Researcher: How does a small helical binder hold a surface that mixes greasy side chains with charges? This site, on a DUF4254 domain-containing protein from Nocardia, has tryptophan, tyrosines, leucines and alanines to cover, alongside arginines and aspartates that need water or polar partners.

The target is: MEQCVSHYPATRSGSLPDCYAVLAAFRADDSDRQVVHYVLRCARVLARLHRIRLVRAESDRVDERRTELVDAVDHWIRTHVPAPPRACAPDIRPGVAVDQLAAAYVHAESVLNAEHTRDELHHAWSRVGYLAAQWSDLVTAVVQGQPAPPRTV

The 92-residue starting binder is: DLKKAADEVLKKVAGASEEEAKKILEKFIKEAAKKHPKFKKEEIALKLLAHVFKNYPDNPEIIVAVILYLINAFKISPKQLKEVLKSFDKED

Backbone model:
């Protein structure tokens, strides 16, 4: 694997991809030049591993590779994304968040491509939406730190 | 008329970043609420999501953008979203 030197400019808000870039990476092939960021490259492979898992539900090799990618995402973020002044630990590890989103996306993709009920479609894409929101919140927490206090009435 | 305006907005959302999509949806919902004062902004956004599932089921960016808007603007929970979508299915 070619050494990942960030092609993105060093900025506080631009150091992690948004949820749409991640979703696009799940669909990308190896020639897609938009999938440059290390997290996006890991996301692409995670989606491929989850597609393999649809055909073969129990595979130690697939699960080991997923774990390696989850750990790689976490490590990359720890080493390349500067901690903000009001750092807070997110509720979920970034690599786990991407892996969960990949699993949910691949499931929703498979539901759409098969015979499905409207309820099945709604449930599958709603889960993708909530996990995408989880990624967006995590990006905010990792990059900007603790959010403003919640609004009252 | 509102459906036509929604389709035009959703086409813009399909090519947008997360931040751009948020702004596009916020503007649309605000304007729609002014034109239809009987409906709260949340109700309009929920109707938009139902429209997206009906007409854009193969477009993840559009689906996710509307869901994210509902979550962030109105703090809708997974349980609330599930219940609302079930009620729209029965009405159709």
């Amino acid at each position: 694997m070619e050494q990942c030197v960030s092609h993105y400019p060093a900025t506080r808000s631009g150091s992690l991809p948004d949820c749409y870039a991640v979703l696009a990476a799940f669909r990308a092939d190896d020639s897609d030049r938009q999938v440059v960021h290390y997290v996006l490259r890991c996301a692409r492979v995670l989606a491929r591993l989850h597609r393999i898992r649809l055909v073969r539900a129990e595979s130690d090799r697939v699960d080991e590779r997923r774990t390696e990618l989850v750990d790689a995402v976490d490590h990359w973020i720890r080493t390349h994304v500067p901690a903000p002044p009001r750092a807070c630990a997110p509720d979920i590890r970034p690599g786990v968040a991407v892996d969960q989103l990949a699993a949910a996306y691949v499931h929703a993709e498979s539901v759409l491509n098969a015979e499905h009920t409207r309820d099945e479609l709604h449930h599958a894409w709603s889960r993708v939406g909530y996990l995408a929101a989880q990624w967006s919140d995590l990006v905010t927490a990792v990059v900007q730190g603790q959010p403003a206090p919640p609004r009252t009435v | 008329d509102l459906k036509k305006a929604a389709d035009e907005v959703l086409k813009k959302v399909a090519g947008a970043s997360e931040e751009e999509a948020k702004k596009i949806l916020e503007k649309f919902i605000k304007e729609a609420a002014k034109k239809h004062p009987k409906f709260k902004k949340e109700e309009i956004a929920l109707k938009l999501l139902a429209h997206v599932f009906k007409n854009y089921p193969d477009n993840p960016e559009i689906i996710v953008a509307v869901i994210l808007y509902l979550i962030n603007a109105f703090k809708i929970s997974p349980k609330q979203l599930k219940e609302v979508l079930k009620s729209f299915d029965k009405e159709d």

Modeller: Every structure and outcome here is computed, and none comes from measurement. Each variant is built on the running best and compared with it.

Researcher: Binder E18, in helix 2, lies against target D18, C19 and Y20. It hydrogen-bonds to S136 and the C19 backbone, and makes a backbone hydrogen bond with D18 despite their like charges. Does E18R render the binder less effective in the predictions?

Modeller: Yes, far less effective. Arginine only touches target S136, and binder A21 leaves target Y20. Reversing the charge yields no salt bridge, and the lost hydrogen bonds probably matter more than the repulsion did.

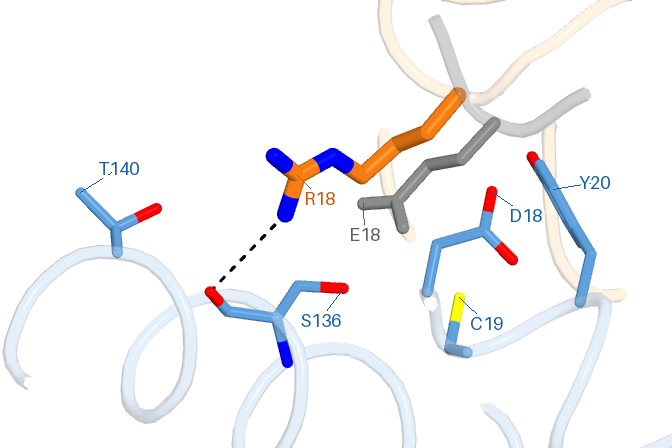
Binder E18R near target D18, C19, Y20, S136 and T140, with the old side chain gray, the new one orange and target residues blue. Only one of the repeated predictions is pictured each time, with dashes for its possible hydrogen bonds; some don't hold up in repeat predictions, and the text doesn't count them.

Researcher: Should I prioritize E18L, which puts a hydrophobe in place of that same hydrogen-bonding glutamate?

Modeller: No, predicted binding falls sharply. Leucine touches only target Y20, while binder A21 loses Y20 and binder P60 loses target Y105. Nonpolar contact apparently cannot replace the hydrogen bonds in this pose.

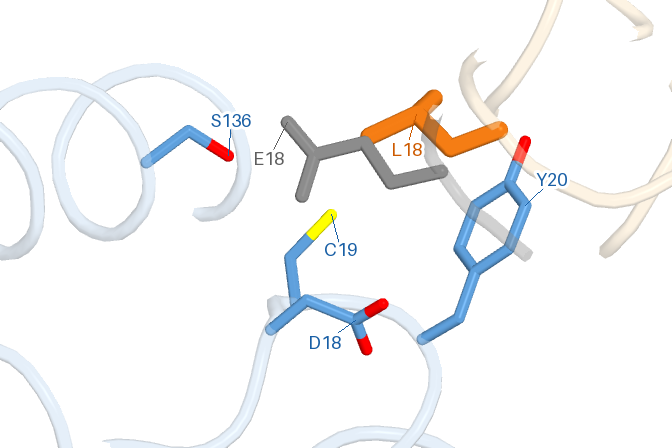
Binder E18L with target D18, C19, Y20 and S136.

Researcher: Binder E61, in helix 4, grazes target Y20, and L81, in helix 5, rests on target Y130. Does modelled binding survive E61D with L81F intact?

Modeller: No, it weakens greatly. D61 gains a salt bridge to target R27, and F81 sits against target S126 instead of Y130. Binder I71 also loses Y130, A21 loses Y20, and E18 loses its bond to C19. The salt bridge seemingly cannot offset this, though neither mutation can be blamed alone.

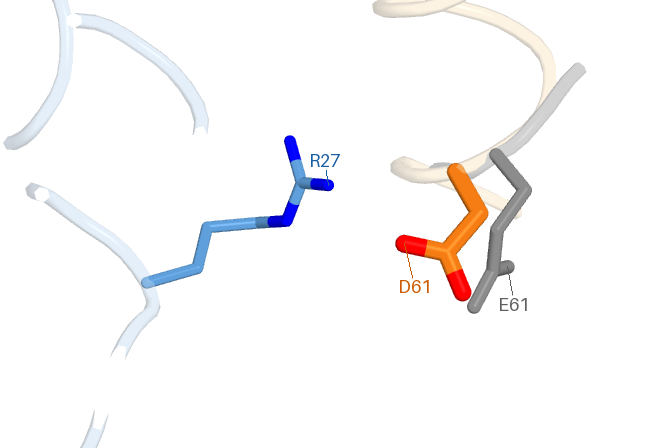
Binder E61D with target R27, the old binder laid onto the new pose.

Researcher: Back at binder E18 and its bonds to target D18, C19 and S136, tell me if E18P compromises predicted binding.

Modeller: Yes, severely. Proline touches target D18 and Y20 without hydrogen-bonding, and binder A21 again leaves Y20. All three replacements lose the same bonds, suggesting that the starting pose depends on them.

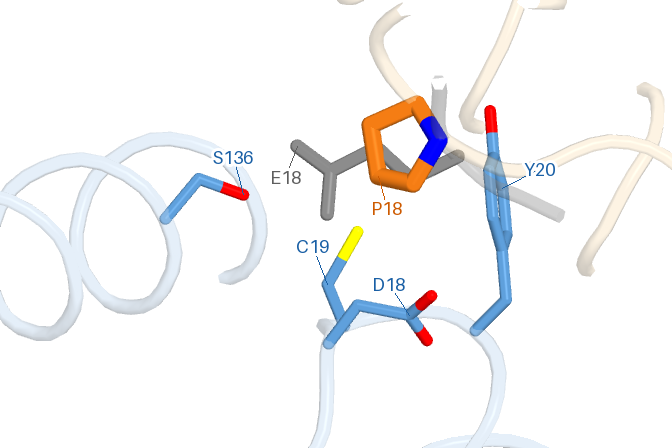
Binder E18P with target D18, C19, Y20 and S136.

Researcher: Binder L68, in helix 4, lies against target A132 and A133. Could L68S cost the binder some grip?

Modeller: No, the predicted grip tightens, and this becomes the running best. The pose shifts, bringing S68 against target Y20. Binder F53 gains target S126, P57 gains L121, and K54 makes a backbone hydrogen bond with R118. Binder E18 gives up its bonds to D18 and C19. The smaller side chain may let the helices settle differently.

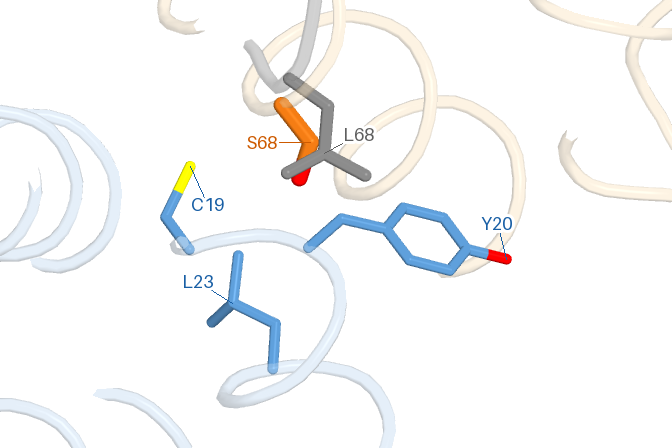
Binder L68S with target C19, Y20 and L23, the old binder laid onto the new pose.

Researcher: Binder P57, in a loop, touches target L121 and has a backbone hydrogen bond with W125, while S68 touches target Y20. Report the expected outcome of P57M with S68N.

Modeller: Likely much impaired. The binder cannot be placed reliably, so there are no new contacts to read. Losing proline might loosen the loop, or asparagine might crowd the interface, but the two are inseparable here.

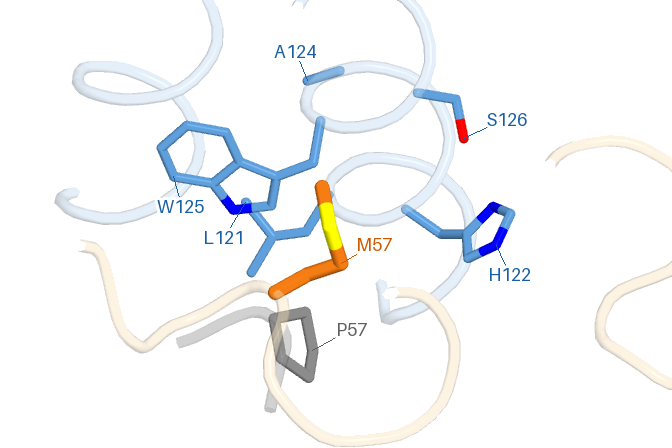
Binder P57M with target L121, H122, A124, W125 and S126, the variant laid onto the earlier design's pose.

Researcher: Binder S68 sits against target Y20, and L81 now against G129. Does S68L with L81T make the binder less effective?

Modeller: Yes, far less in the prediction, and its placement is uncertain. Restoring leucine presumably undoes the benefit of serine, while threonine shortens a hydrophobic contact and suits helices less well. Their shares are unknown.

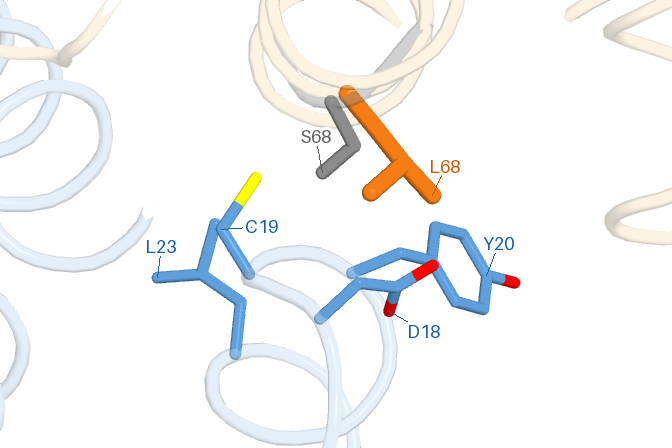
Binder S68L with target D18, C19, Y20 and L23, the variant laid onto the earlier design's pose.

Researcher: Binder loop residue D58 skims target L112 and L121, and I71, in helix 4, contacts C19, A132 and A133. Should I prioritize D58A with I71L?

Modeller: No, expected binding drops steeply, and no dependable pose emerges. Aspartate may support the loop, or isoleucine's branching may fit the target alanines better, but contacts cannot settle this.

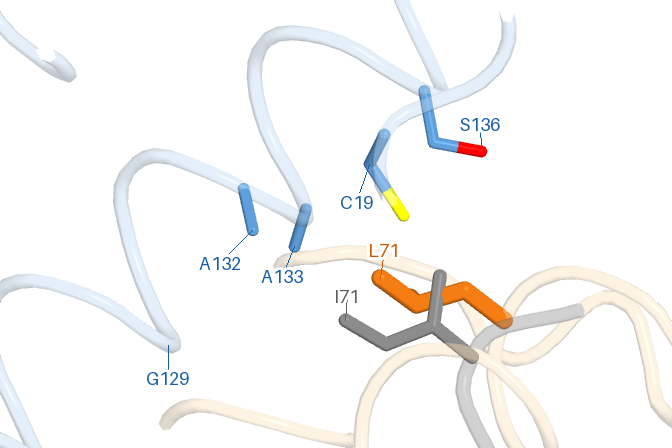
Binder I71L with target C19, G129, A132, A133 and S136.

Researcher: Binder P60, early in helix 4, meets target L112 and W125. Does modelled binding survive P60A?

Modeller: No, it weakens greatly. Alanine keeps W125 but loses L112, and the hydrogen bonds from binder K54 to target R118 and binder D89 to target H122 disappear. Proline probably supplies both nonpolar surface and a rigid start to the helix.

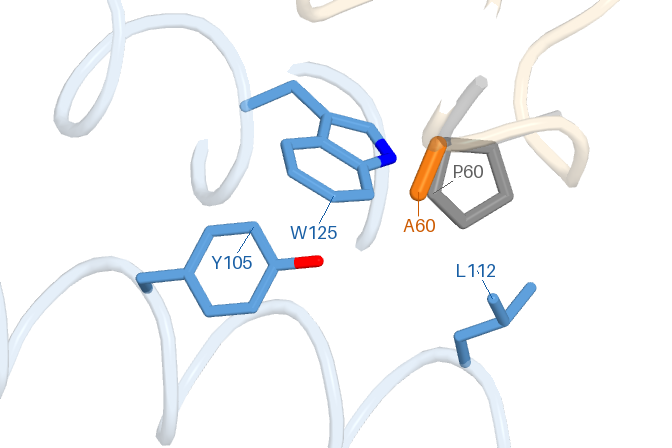
Binder P60A with target Y105, L112 and W125.

Researcher: Binder S77, in the loop before helix 5, only brushes target A133 and D137. Tell me if S77E compromises predicted binding.

Modeller: Yes, severely. Glutamate just brushes A133, binder P78 loses D137, and binder D89 comes near the like-charged target D119. An acid may be unwelcome near D137, and serine may have capped helix 5.

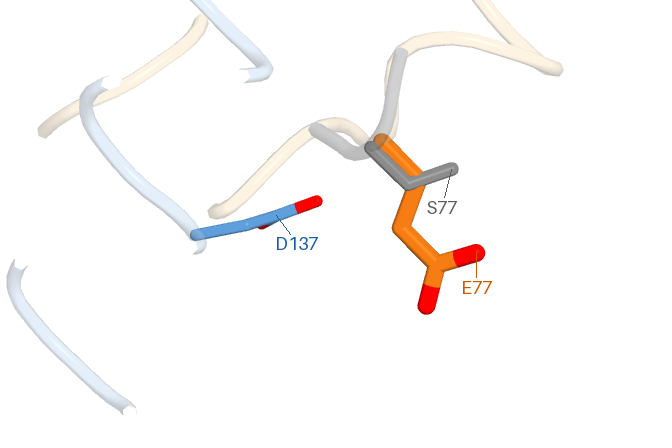
Binder S77E with target D137.

Researcher: Binder E18 now touches target Y20 and sits near D18, while P78, in helix 5, contacts Y130, A133, Q134 and D137. Could E18P with P78A cost some grip?

Modeller: No, the predicted grip stays about as before, and the running best stands. P18 keeps Y20, which binder A21 and A65 also reach. A78 keeps only Y130 and A133, and binder D89 loses its bond to target H122. Proline at 18 may be tolerable now because the shifted pose had already given up the glutamate's bonds.

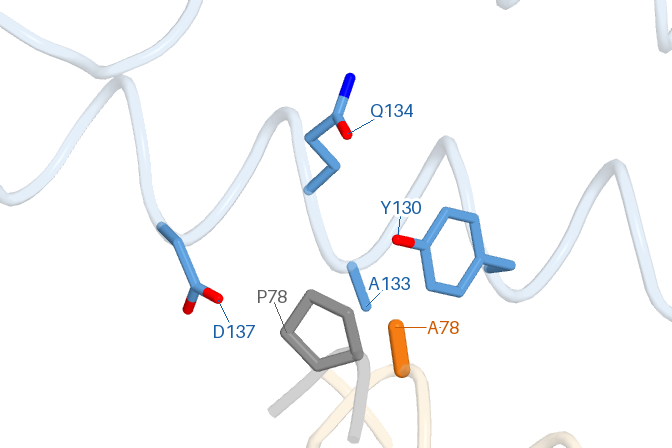
Binder P78A with target Y130, A133, Q134 and D137.

Researcher: Binder V64, in helix 4, touches target Y20 and L23. Report the expected outcome of V64I.

Modeller: Likely improved, making this the running best. Isoleucine contacts L23, and its extra carbon may fill that hydrophobic spot better. The contacts do not really explain the gain, since binder P78 loses target D137, and binder D89 loses its H122 bond and nears target D119.

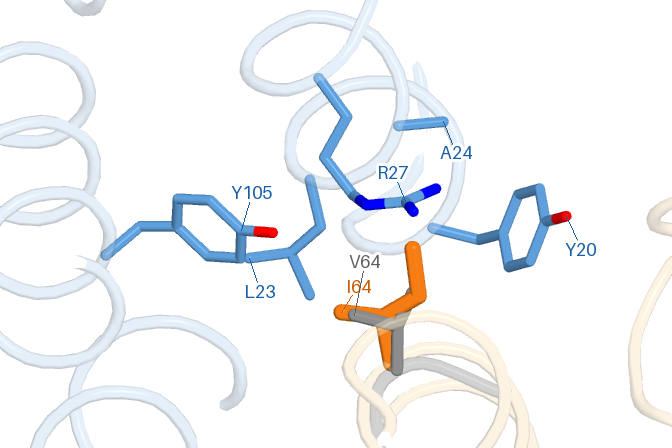
Binder V64I with target Y20, L23, A24, R27 and Y105.

Researcher: Binder F53, in helix 3, covers target H122, W125 and S126. Does F53G render the binder less effective?

Modeller: Yes, it is predicted to be less effective. Glycine offers only a backbone hydrogen bond with H122. Binder F88 gains H122 and A65 gains Y20, but P78, K82 and D89 lose contacts. Uncovering the target's tryptophan is a likely cost.

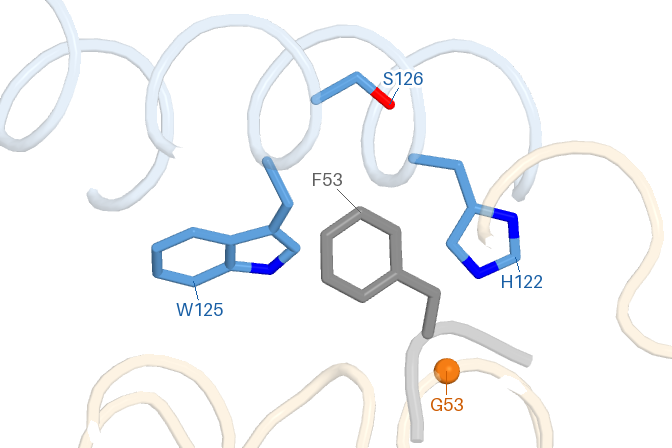
Binder F53G with target H122, W125 and S126.

Researcher: Binder E18 still touches target Y20 near D18, and I63, in helix 4, rests on target W125. Should I prioritize E18P with I63A?

Modeller: No, predicted binding falls sharply. P18 keeps Y20, and A63 keeps W125, now joined by binder I64, but F53 loses target H122 and S126. Since E18P was tolerated alongside P78A, I suspect the lost bulk at 63, although no variant isolates it.

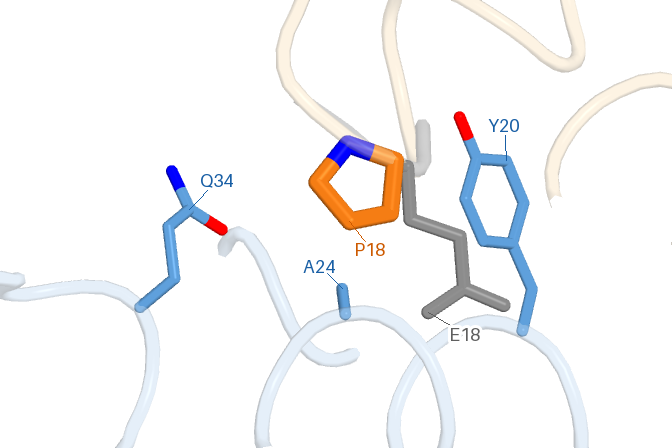
Binder E18P with target Y20, A24 and Q34, the old binder laid onto the new pose.

Researcher: Binder K22, in helix 2, has no lasting contact with the target. Does modelled binding survive K22R?

Modeller: Yes, essentially intact, and the running best stays. Arginine makes no consistent contact either, so keeping the charge here probably changes little.

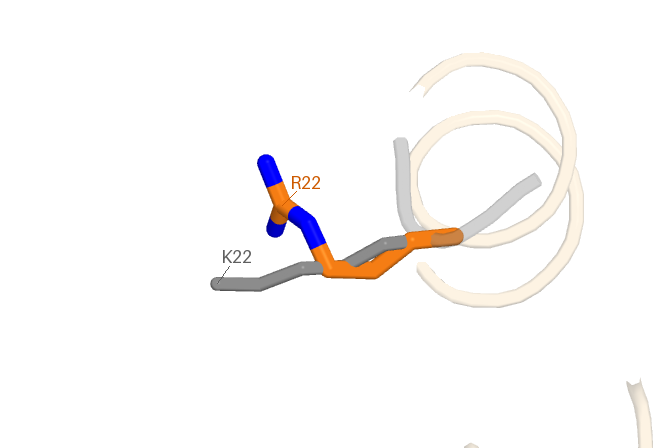
Binder K22R, with no target residue close enough to draw.

Researcher: Binder F53 lies over target H122, W125 and S126, while Y56, in the following loop, makes no persistent target contact. Tell me if F53L with Y56G compromises predicted binding.

Modeller: It doesn't; it strengthens it, giving a new running best. L53 contacts W125, S126 and G129 and makes a backbone hydrogen bond with H122, while G56 grazes R118. Binder K54 gains H122, and D58 touches L121 and forms a salt bridge with R118. Binder P57 loses L121 and W125, and E18 is no longer near D18. Glycine may let the loop rearrange while leucine keeps the tryptophan covered, but the credit belongs to the pair.

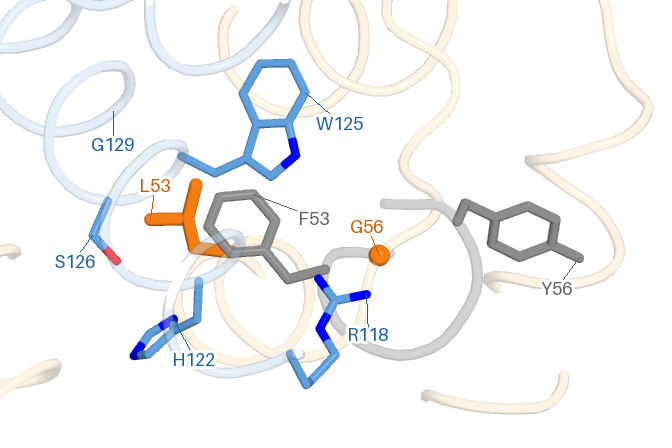
Binder F53L and Y56G with target R118, H122, W125, S126 and G129.

Researcher: Which design is best overall?

Modeller: That one, carrying L68S, V64I, F53L and Y56G. It is predicted to bind far better than the start, with a confidently modelled interface.

Its sequence is: DLKKAADEVLKKVAGASEEEAKKILEKFIKEAAKKHPKFKKEEIALKLLAHVLKNGPDNPEIIIAVISYLINAFKISPKQLKEVLKSFDKED

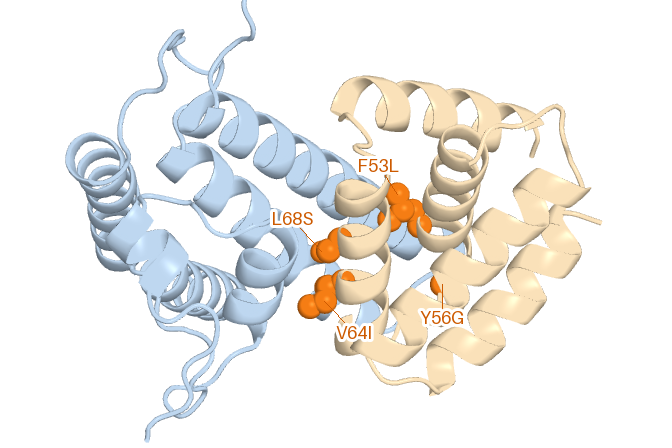
The whole final complex, with the target pale blue, the binder pale orange and side chains that differ from the start as orange spheres.

Researcher: What does this target want from a binder?

Modeller: The predictions favor hydrophobic cover for target W125 from binder L53 and I63, with P60 against target L112 and R27. Along helix 4, they favor isoleucine at 64 against Y20, L23 and Y105, a small serine at 68 that hydrogen-bonds to the Y20 backbone, and I71 on A132 and A133. In helix 5, binder P78, L81, K82 and L85 line the target helix from S126 to D137.

Polar partners complete the modelled interface: binder D58 pairs with target R118, K54 makes backbone bonds with R118 and H122, D89 bonds to H122, N72 to D18, and E18 to Y20. The loop around 58 appears to suit glycine at 56, at least alongside L53.

The predictions argue against glycine at 53, alanine at 60 and glutamate at 77. Less certainly, since the evidence comes mostly from paired mutations, they also disfavor enlarging 68, shrinking 63 or replacing L81. Position 18 seems to need glutamate in the starting pose but looks more forgiving after the shift, so judge each side chain in the pose it currently occupies.